Client: A tryptophan on a target helix, flanked by aliphatic and basic side chains, is the landmark of this site. The target is DNA polymerase III subunit psi from Agarivorans: MMIDKQARQYLQEMDIDVWLKRATPVSKTLRASQSWPLVLIIEPAVLEQHLALFKGIVAAMKLEWADIHICSAAHFPEAIDSWVLWADPLNTAPKHSKILFCDPQQLASDKQAKRILWQQICAQILKQA

The starting design is an 87-residue minibinder: SRAGRRLADKLISQAHFMFAEDPEARRLAIRVARDFERRYARSGGRSPAEVAIETMEEWARRSRGRDREVVEEEYELFLEYKELRLQ

Backbone model:
């Protein structure tokens, strides 16, 4: 029996609600130097339904689950230069130059939607030829 | 070598993305990628793409049922990627 990277990531997900509950009342000092490798915009219930999918996306990008920022659209952080994966098709995204969009239910049911998003991630975020 | 490792790493990343919700499929795709890397290391200078294609074709021939579907999907994605780069 072996514990892989994804199993350790599941143990860390117990803190997801803490991150979502800590949607920030103060933007000045706590967020002035935010440099997350990825910001995932998703509603908590949707993330719970699609947790394996998003952990797979993060793993495919060679990122640690603990290092990304996860929050709802209502708590989108200001003044960031991070890539954003906007996984909330029901809410309009703010202007942000480094942004990709997806629909979690479509990704879960449609291989072509996965292929398209993967191509976008490779071309735009990972800069892979 | 470096070229083989780079392609194997890309195939492993693809497995994590495409098979995120199917751990058995993901593990199989990763095993195929690692087998490619081993074969490439012994190939004596063949191209990484040629060895990867041969590896996936052999795994598909030896696989049945769901396992074969997984390997064939991986193979089709790899061929689609090569076709896009030729344009």
């Amino acid at each position: 029996m072996m514990i892989d990277k994804q199993a350790r990531q599941y143990l860390q997900e117990m803190d997801i609600d803490v991150w979502l509950k800590r949607a920030t009342p103060v933007s000045k000092t706590l967020r002035a130097s935010q440099s997350w490798p990825l910001v995932l915009i998703i509603e908590p219930a949707v993330l719970e339904q699609h947790l394996a999918l998003f952990k797979g996306i993060v793993a495919a990008m060679k990122l640690e689950w603990a290092d990304i920022h996860i929050c709802s659209a209502a708590h989108f952080p200001e003044a960031i230069d991070s890539w954003v994966l906007w996984a909330d098709p029901l809410n309009t995204a703010p202007k942000h130059s480094k942004i990709l969009f997806c629909d979690p239910q479509q990704l879960a049911s449609d291989k072509q939607a996965k292929r398209i998003l993967w191509q976008q991630i490779c071309a735009q975020i990972l800069k892979q030829a | 070598s470096r070229a083989g490792r780079r392609l194997a790493d890309k195939l492993i990343s693809q497995a994590h993305f495409m098979f995120a919700e199917d751990p058995e499929a993901r593990r199989l795709a990763i095993r195929v990628a690692r087998d490619f890397e081993r074969r490439y290391a012994r190939s004596g200078g063949r191209s990484p793409a040629e060895v990867a294609i041969e590896t996936m074709e052999e795994w598909a021939r030896r696989s049945r049922g769901r396992d074969r579907e997984v390997v064939e999907e991986e193979y089709e994605l790899f061929l689609e990627y090569k076709e896009l780069r030729l344009q």

How do the two meet?

Consultant: The binder's first helix lies against target A60, K114 and that tryptophan, W118. The following loop reaches target L53, and the fourth helix runs past target K111, R115 and Q119. Every structure here is predicted, and every verdict on binding is computed from those structures rather than measured.

Client: The first round is E73D, in the binder's fourth helix. The glutamate rests against target K111 and forms a salt bridge with it. What happens?

Consultant: The calculation has no real preference, so the starting design remains the parent sequence, on which the next substitution is made. Aspartate keeps the charge and pairs with both K111 and R115 of the target.

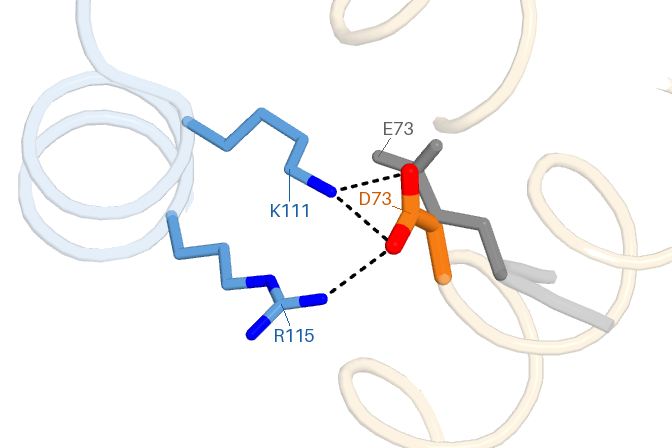
Binder E73D beside target K111 and R115, with the old side chain gray, the new one orange and target residues blue. These views use one predicted model apiece and draw its polar contacts as dashes; the discussion ignores those that don't recur across predictions.

Client: What about E21Y? This binder loop glutamate touches target L53 and makes a salt bridge to K114.

Consultant: It is strongly disfavored by the calculation. No reliable pose emerges, so the loss of the charge pair is only a plausible explanation.

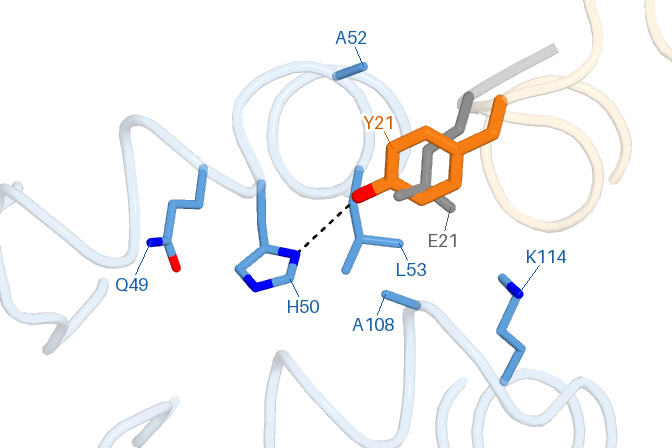
Binder E21Y with target A52, L53, A108 and K114.

Client: And E21H, replacing the same partner of target L53 and K114?

Consultant: That is far inferior by the score. Histidine still touches L53, but the salt bridge disappears, the binder shifts, and binder M18 loses its backbone hydrogen bond to target K114. A mostly neutral ring probably cannot hold that lysine as a carboxylate does.

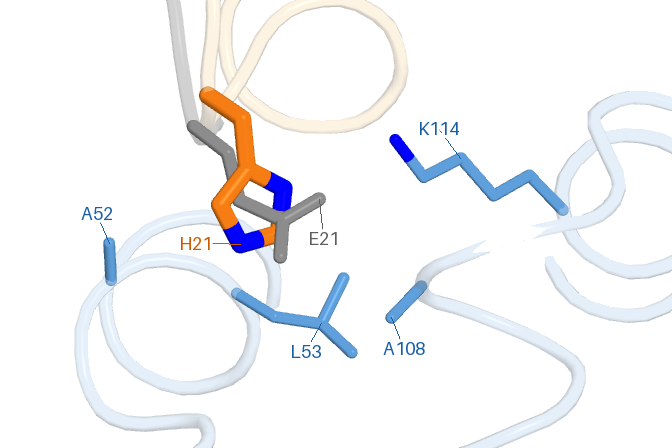
Binder E21H near target L53 and K114.

Client: Next is L77V, in the fourth helix, where the leucine leans on target R115.

Consultant: This is predicted to stabilize the complex, and it enters the parent sequence. Valine still meets R115, while binder E80 gains a hydrogen bond to target Q119, and binder Y81 one to the backbone of target Q128. The smaller side chain may let the helix settle more comfortably.

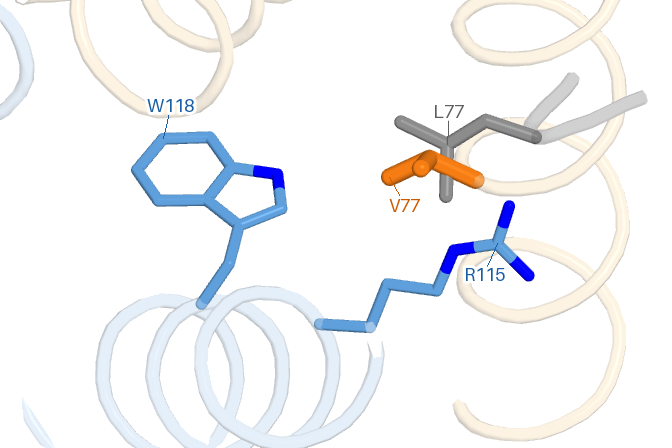
Binder L77V with target R115 and W118.

Client: How does Y81D fare? Besides that backbone bond, the tyrosine lies against target C122.

Consultant: It comes out about level by the score and is not kept. Aspartate only grazes C122, which suggests the ring's contacts add little in this parent sequence.

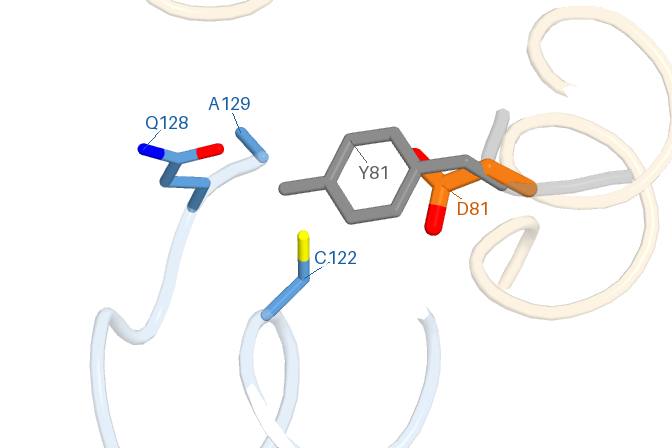
Binder Y81D with target C122, Q128 and A129.

Client: H16D changes a first-helix histidine that covers target A59 and A60. What is the prediction?

Consultant: The calculation disfavors it. Aspartate touches the same alanines, and binder S13 even gains a hydrogen bond to target K62, so the contacts do not explain the decline. Placing a charge against two methyl groups may carry a desolvation cost.

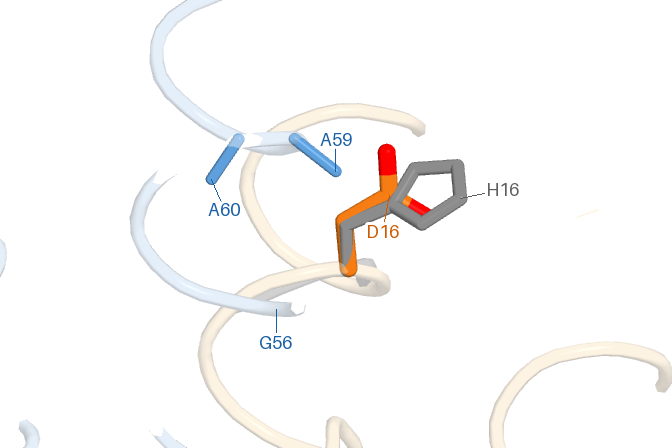
Binder H16D with target G56, A59 and A60.

Client: What of E21W? In this parent sequence, the glutamate touches target A52 and L53 and pairs with K114.

Consultant: It is predicted to destabilize the complex greatly. The binder cannot be placed with confidence, perhaps because the indole adds bulk and offers the lysine no opposite charge.

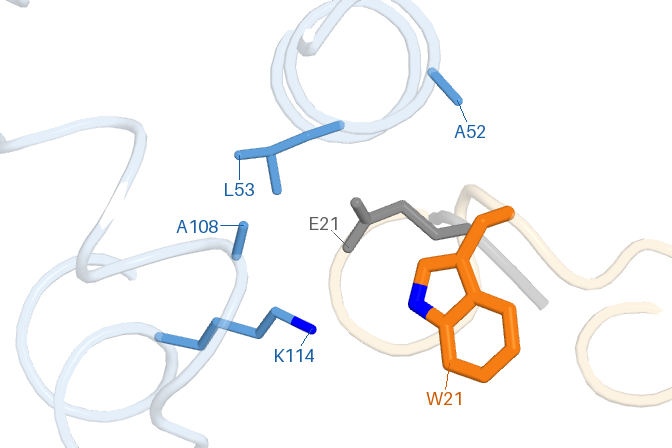
Binder E21W with target A52, L53 and K114.

Client: Then R85Q, near the end of the fourth helix, where arginine just brushes target Q128 and A129.

Consultant: The score hardly moves, and arginine stays. Glutamine makes only a glancing contact with Q128, so one loosely engaged polar residue seems to replace another.

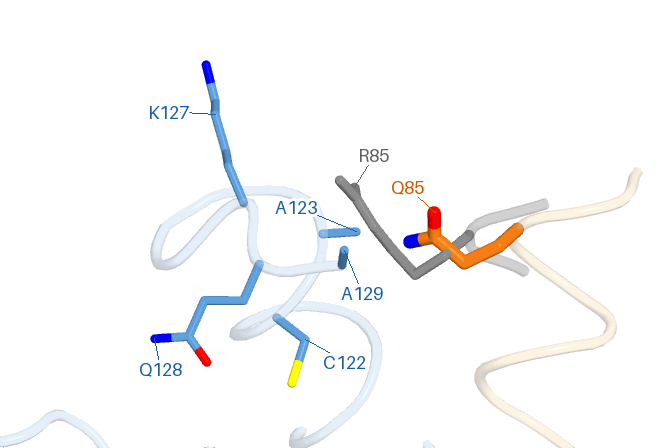
Binder R85Q near target C122, Q128 and A129.

Client: Its neighbor, binder L84, rests on target Q119. What does L84S do?

Consultant: It is neither favored nor disfavored, so the parent sequence stands. Serine finds no lasting contact, and binder E80 loses its hydrogen bond to Q119. Both interactions appear dispensable here.

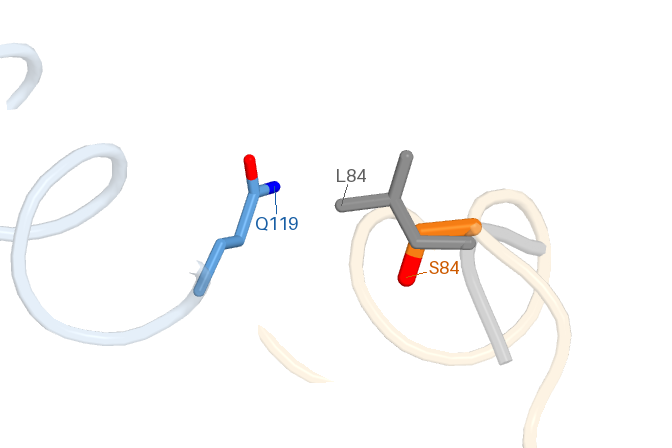
Binder L84S beside target Q119.

Client: This round puts E73D on the parent sequence carrying V77. The glutamate again pairs with target K111.

Consultant: Here it is inferior by the score. Aspartate bridges to target K111 and R115 as before, but binder L84 loses touch with target Q119. That is a weak explanation, since L84S gives up the same contact harmlessly. A substitution's effect can evidently depend on the surrounding sequence.

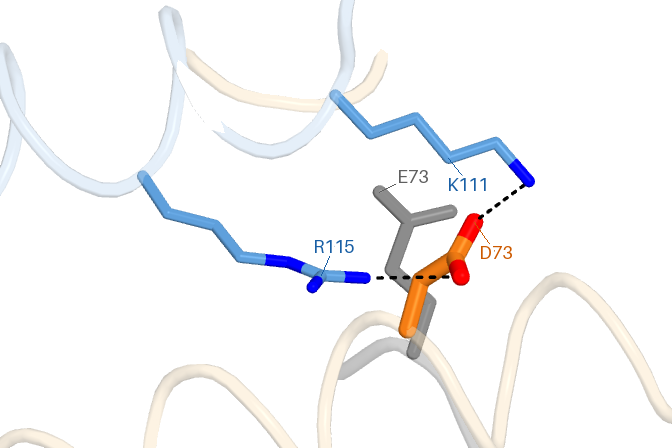
Binder E73D with target K111 and R115.

Client: And E80Q? This fourth-helix glutamate has a salt bridge to target R115 and a hydrogen bond to Q119.

Consultant: Predicted stability is about the same, and the substitution is not carried forward. Glutamine merely skims target Q112, R115 and Q119. The salt bridge may be worth little because water competes for both charges.

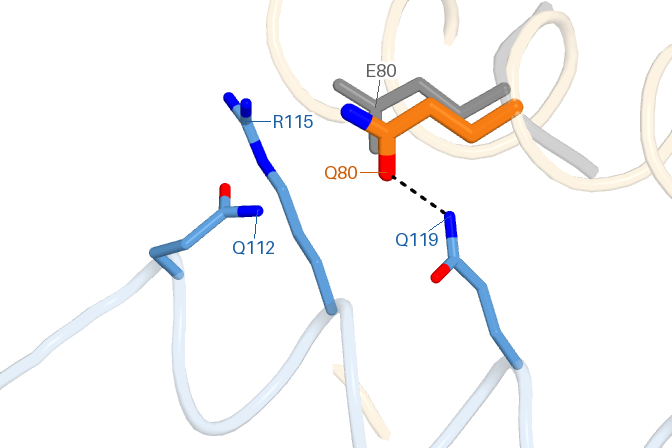
Binder E80Q with target Q112, R115 and Q119.

Client: E21D shortens the loop residue that meets target A52, L53 and K114. How does it compare?

Consultant: The calculation disfavors it heavily. Aspartate has only faint contact with target A52, A108 and K114, and forms no salt bridge. Charge alone seems insufficient: glutamate's extra methylene probably supplies both the reach to the lysine and the packing against L53.

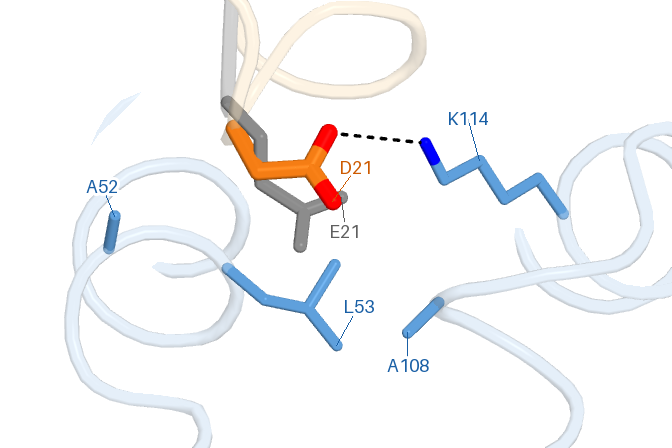
Binder E21D with target A52, L53, A108 and K114.

Client: What about R85L, at the arginine lightly touching target Q128 and A129?

Consultant: It is favored by the calculation and joins L77V in the parent sequence. Leucine itself only brushes target W118 and C122, but binder E80 and Y81 now lie against target R115, with Y81 hydrogen bonding to its backbone. Some contacts go, including binder S13 with target W118 and binder F17 with target A60. The benefit may come from a reseated fourth helix.

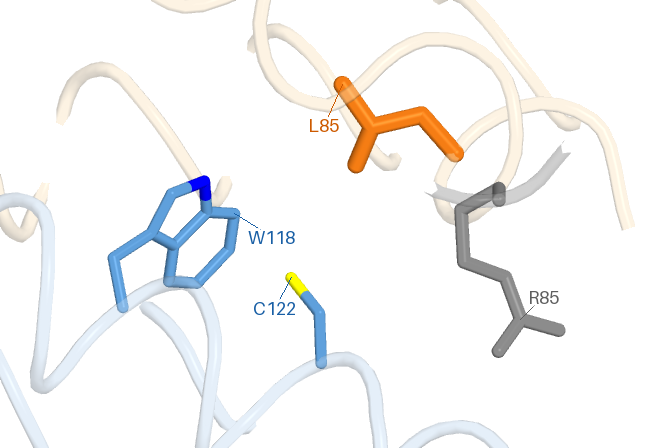
Binder R85L near target W118 and C122, with the old binder laid onto the new pose.

Client: Q14V alters a first-helix glutamine that lies against target W118. What follows?

Consultant: A large destabilization of the complex is predicted. Valine scarcely reaches the tryptophan, and binder E73, E80 and Y81 lose interactions with target R115, although the first helix gains some packing elsewhere. A short, branched side chain probably cannot follow the indole as glutamine does.

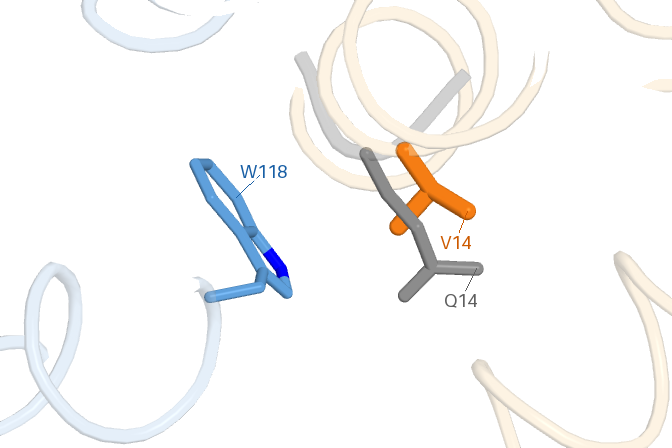
Binder Q14V beside target W118.

Client: Now E21W comes on the parent sequence with L85, where the glutamate still contacts target L53 and K114.

Consultant: It is far inferior by the score, again without a trustworthy pose. The change in the fourth helix apparently does not relax the need for this salt bridge.

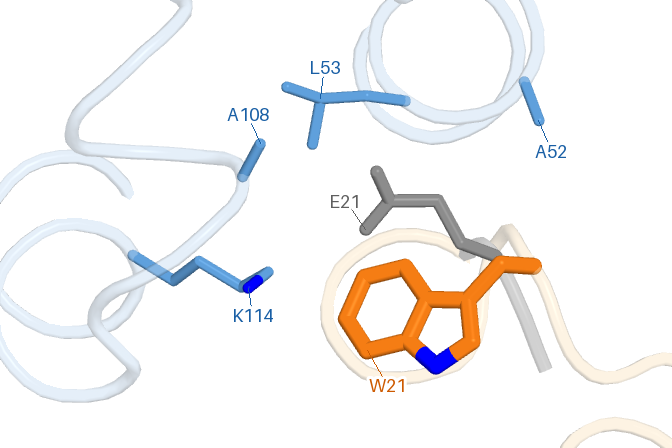
Binder E21W near target L53, A108 and K114.

Client: And F17L? This first-helix phenylalanine sits among target L53, I57, K114, L117 and W118.

Consultant: Leucine is superior by the score and becomes part of the parent sequence. It keeps target I57, L117 and W118, while binder S13 gains packing against W118 and binder M18 against target R115. M18 loses its backbone bond to target K114, and binder E80 its packing against R115. The smaller residue may fit this hydrophobic patch better, even with fewer partners.

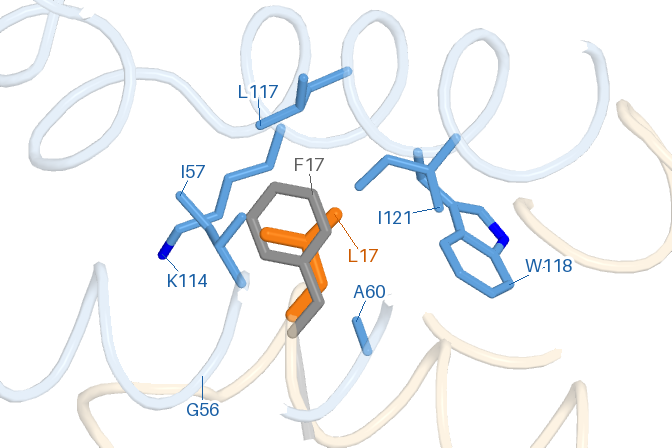
Binder F17L with target I57, K114, L117 and W118.

Client: K10R is further back on that helix, where lysine grazes target W118 and L126.

Consultant: The calculation rates the two about equally, so lysine stays. Arginine brushes the same residues plus target K127, and neither long cation appears firmly engaged.

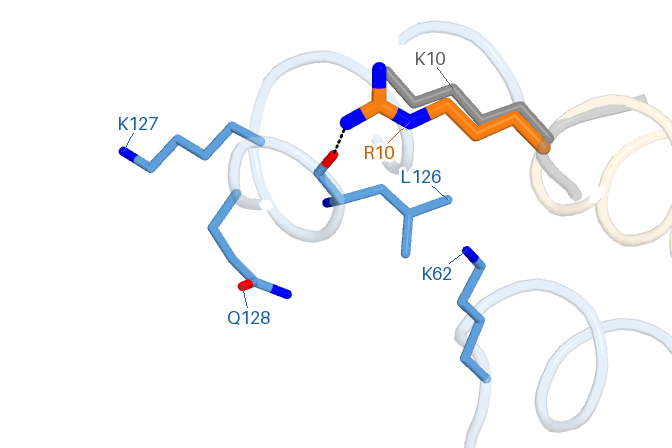
Binder K10R with target K62, L126, K127 and Q128.

Client: What does A20L do? The binder's loop alanine sits against target L53.

Consultant: It is strongly disfavored by the calculation. Leucine touches target L53 and K114, but binder L17 loses target L117 and binder E21 loses L53. The added bulk likely pushes these neighbors out of place.

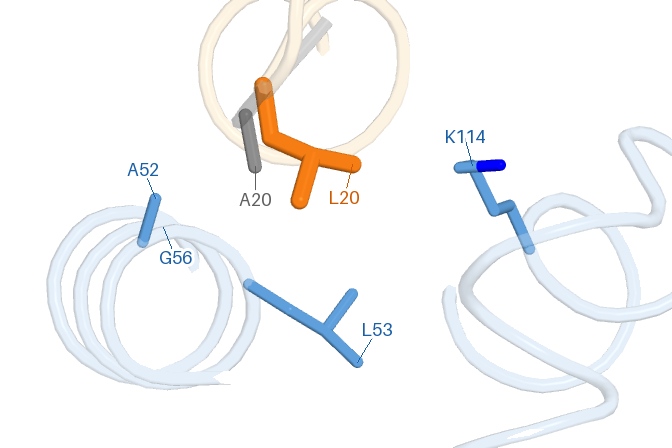
Binder A20L with target A52, L53, G56 and K114.

Client: And R6L, early in the first helix, where arginine rests on target A129?

Consultant: Predicted stability is essentially unchanged, and the parent sequence is retained. Leucine makes no persistent target contact, suggesting that this edge position contributes little.

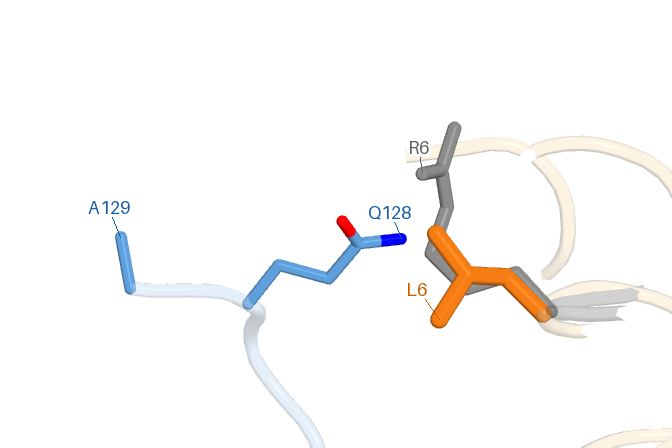
Binder R6L near target Q128 and A129.

Client: Which design ranks highest overall?

Consultant: F17L/L77V/R85L, which is far superior to the start by the score and has a confidently predicted interface. Its sequence is: SRAGRRLADKLISQAHLMFAEDPEARRLAIRVARDFERRYARSGGRSPAEVAIETMEEWARRSRGRDREVVEEEYEVFLEYKELLLQ

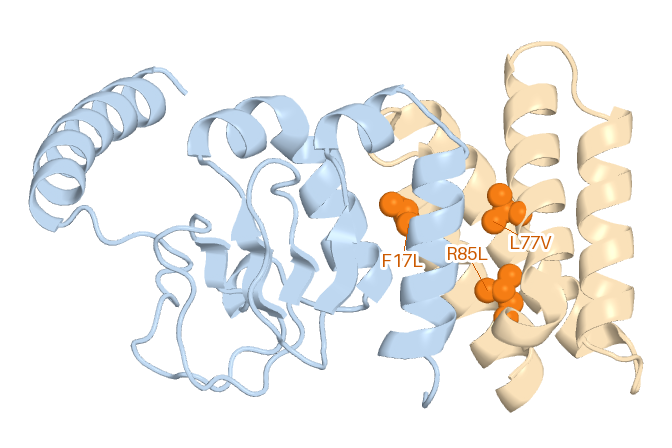
The whole final complex, with the target pale blue, the binder pale orange and the side chains of F17L/L77V/R85L as orange spheres.

Client: So what does this target want from a binder?

Consultant: The predictions favor a closely fitted first helix and loop. On the binder, that means leucine at 17 against target I57, L117 and W118, glutamine at 14 to lie on and hydrogen bond with W118, and histidine over aspartate at 16 against target A59 and A60. In the loop, they favor a small alanine at 20 beside target L53, and a glutamate at 21 that reaches target K114.

Along the binder's fourth helix, they favor valine at 77 against target R115 and leucine at 85 against target W118, with glutamate the safer acid at 73 for target K111 and R115. Binder positions 6, 10, 80, 81 and 84 tolerate the one substitution tried at each, though Y81 and L84 are more engaged in the final model than when they are varied. The changes to avoid most, by these predictions, are valine at 14, extra bulk at 20, and either a ring or a shorter acid at 21.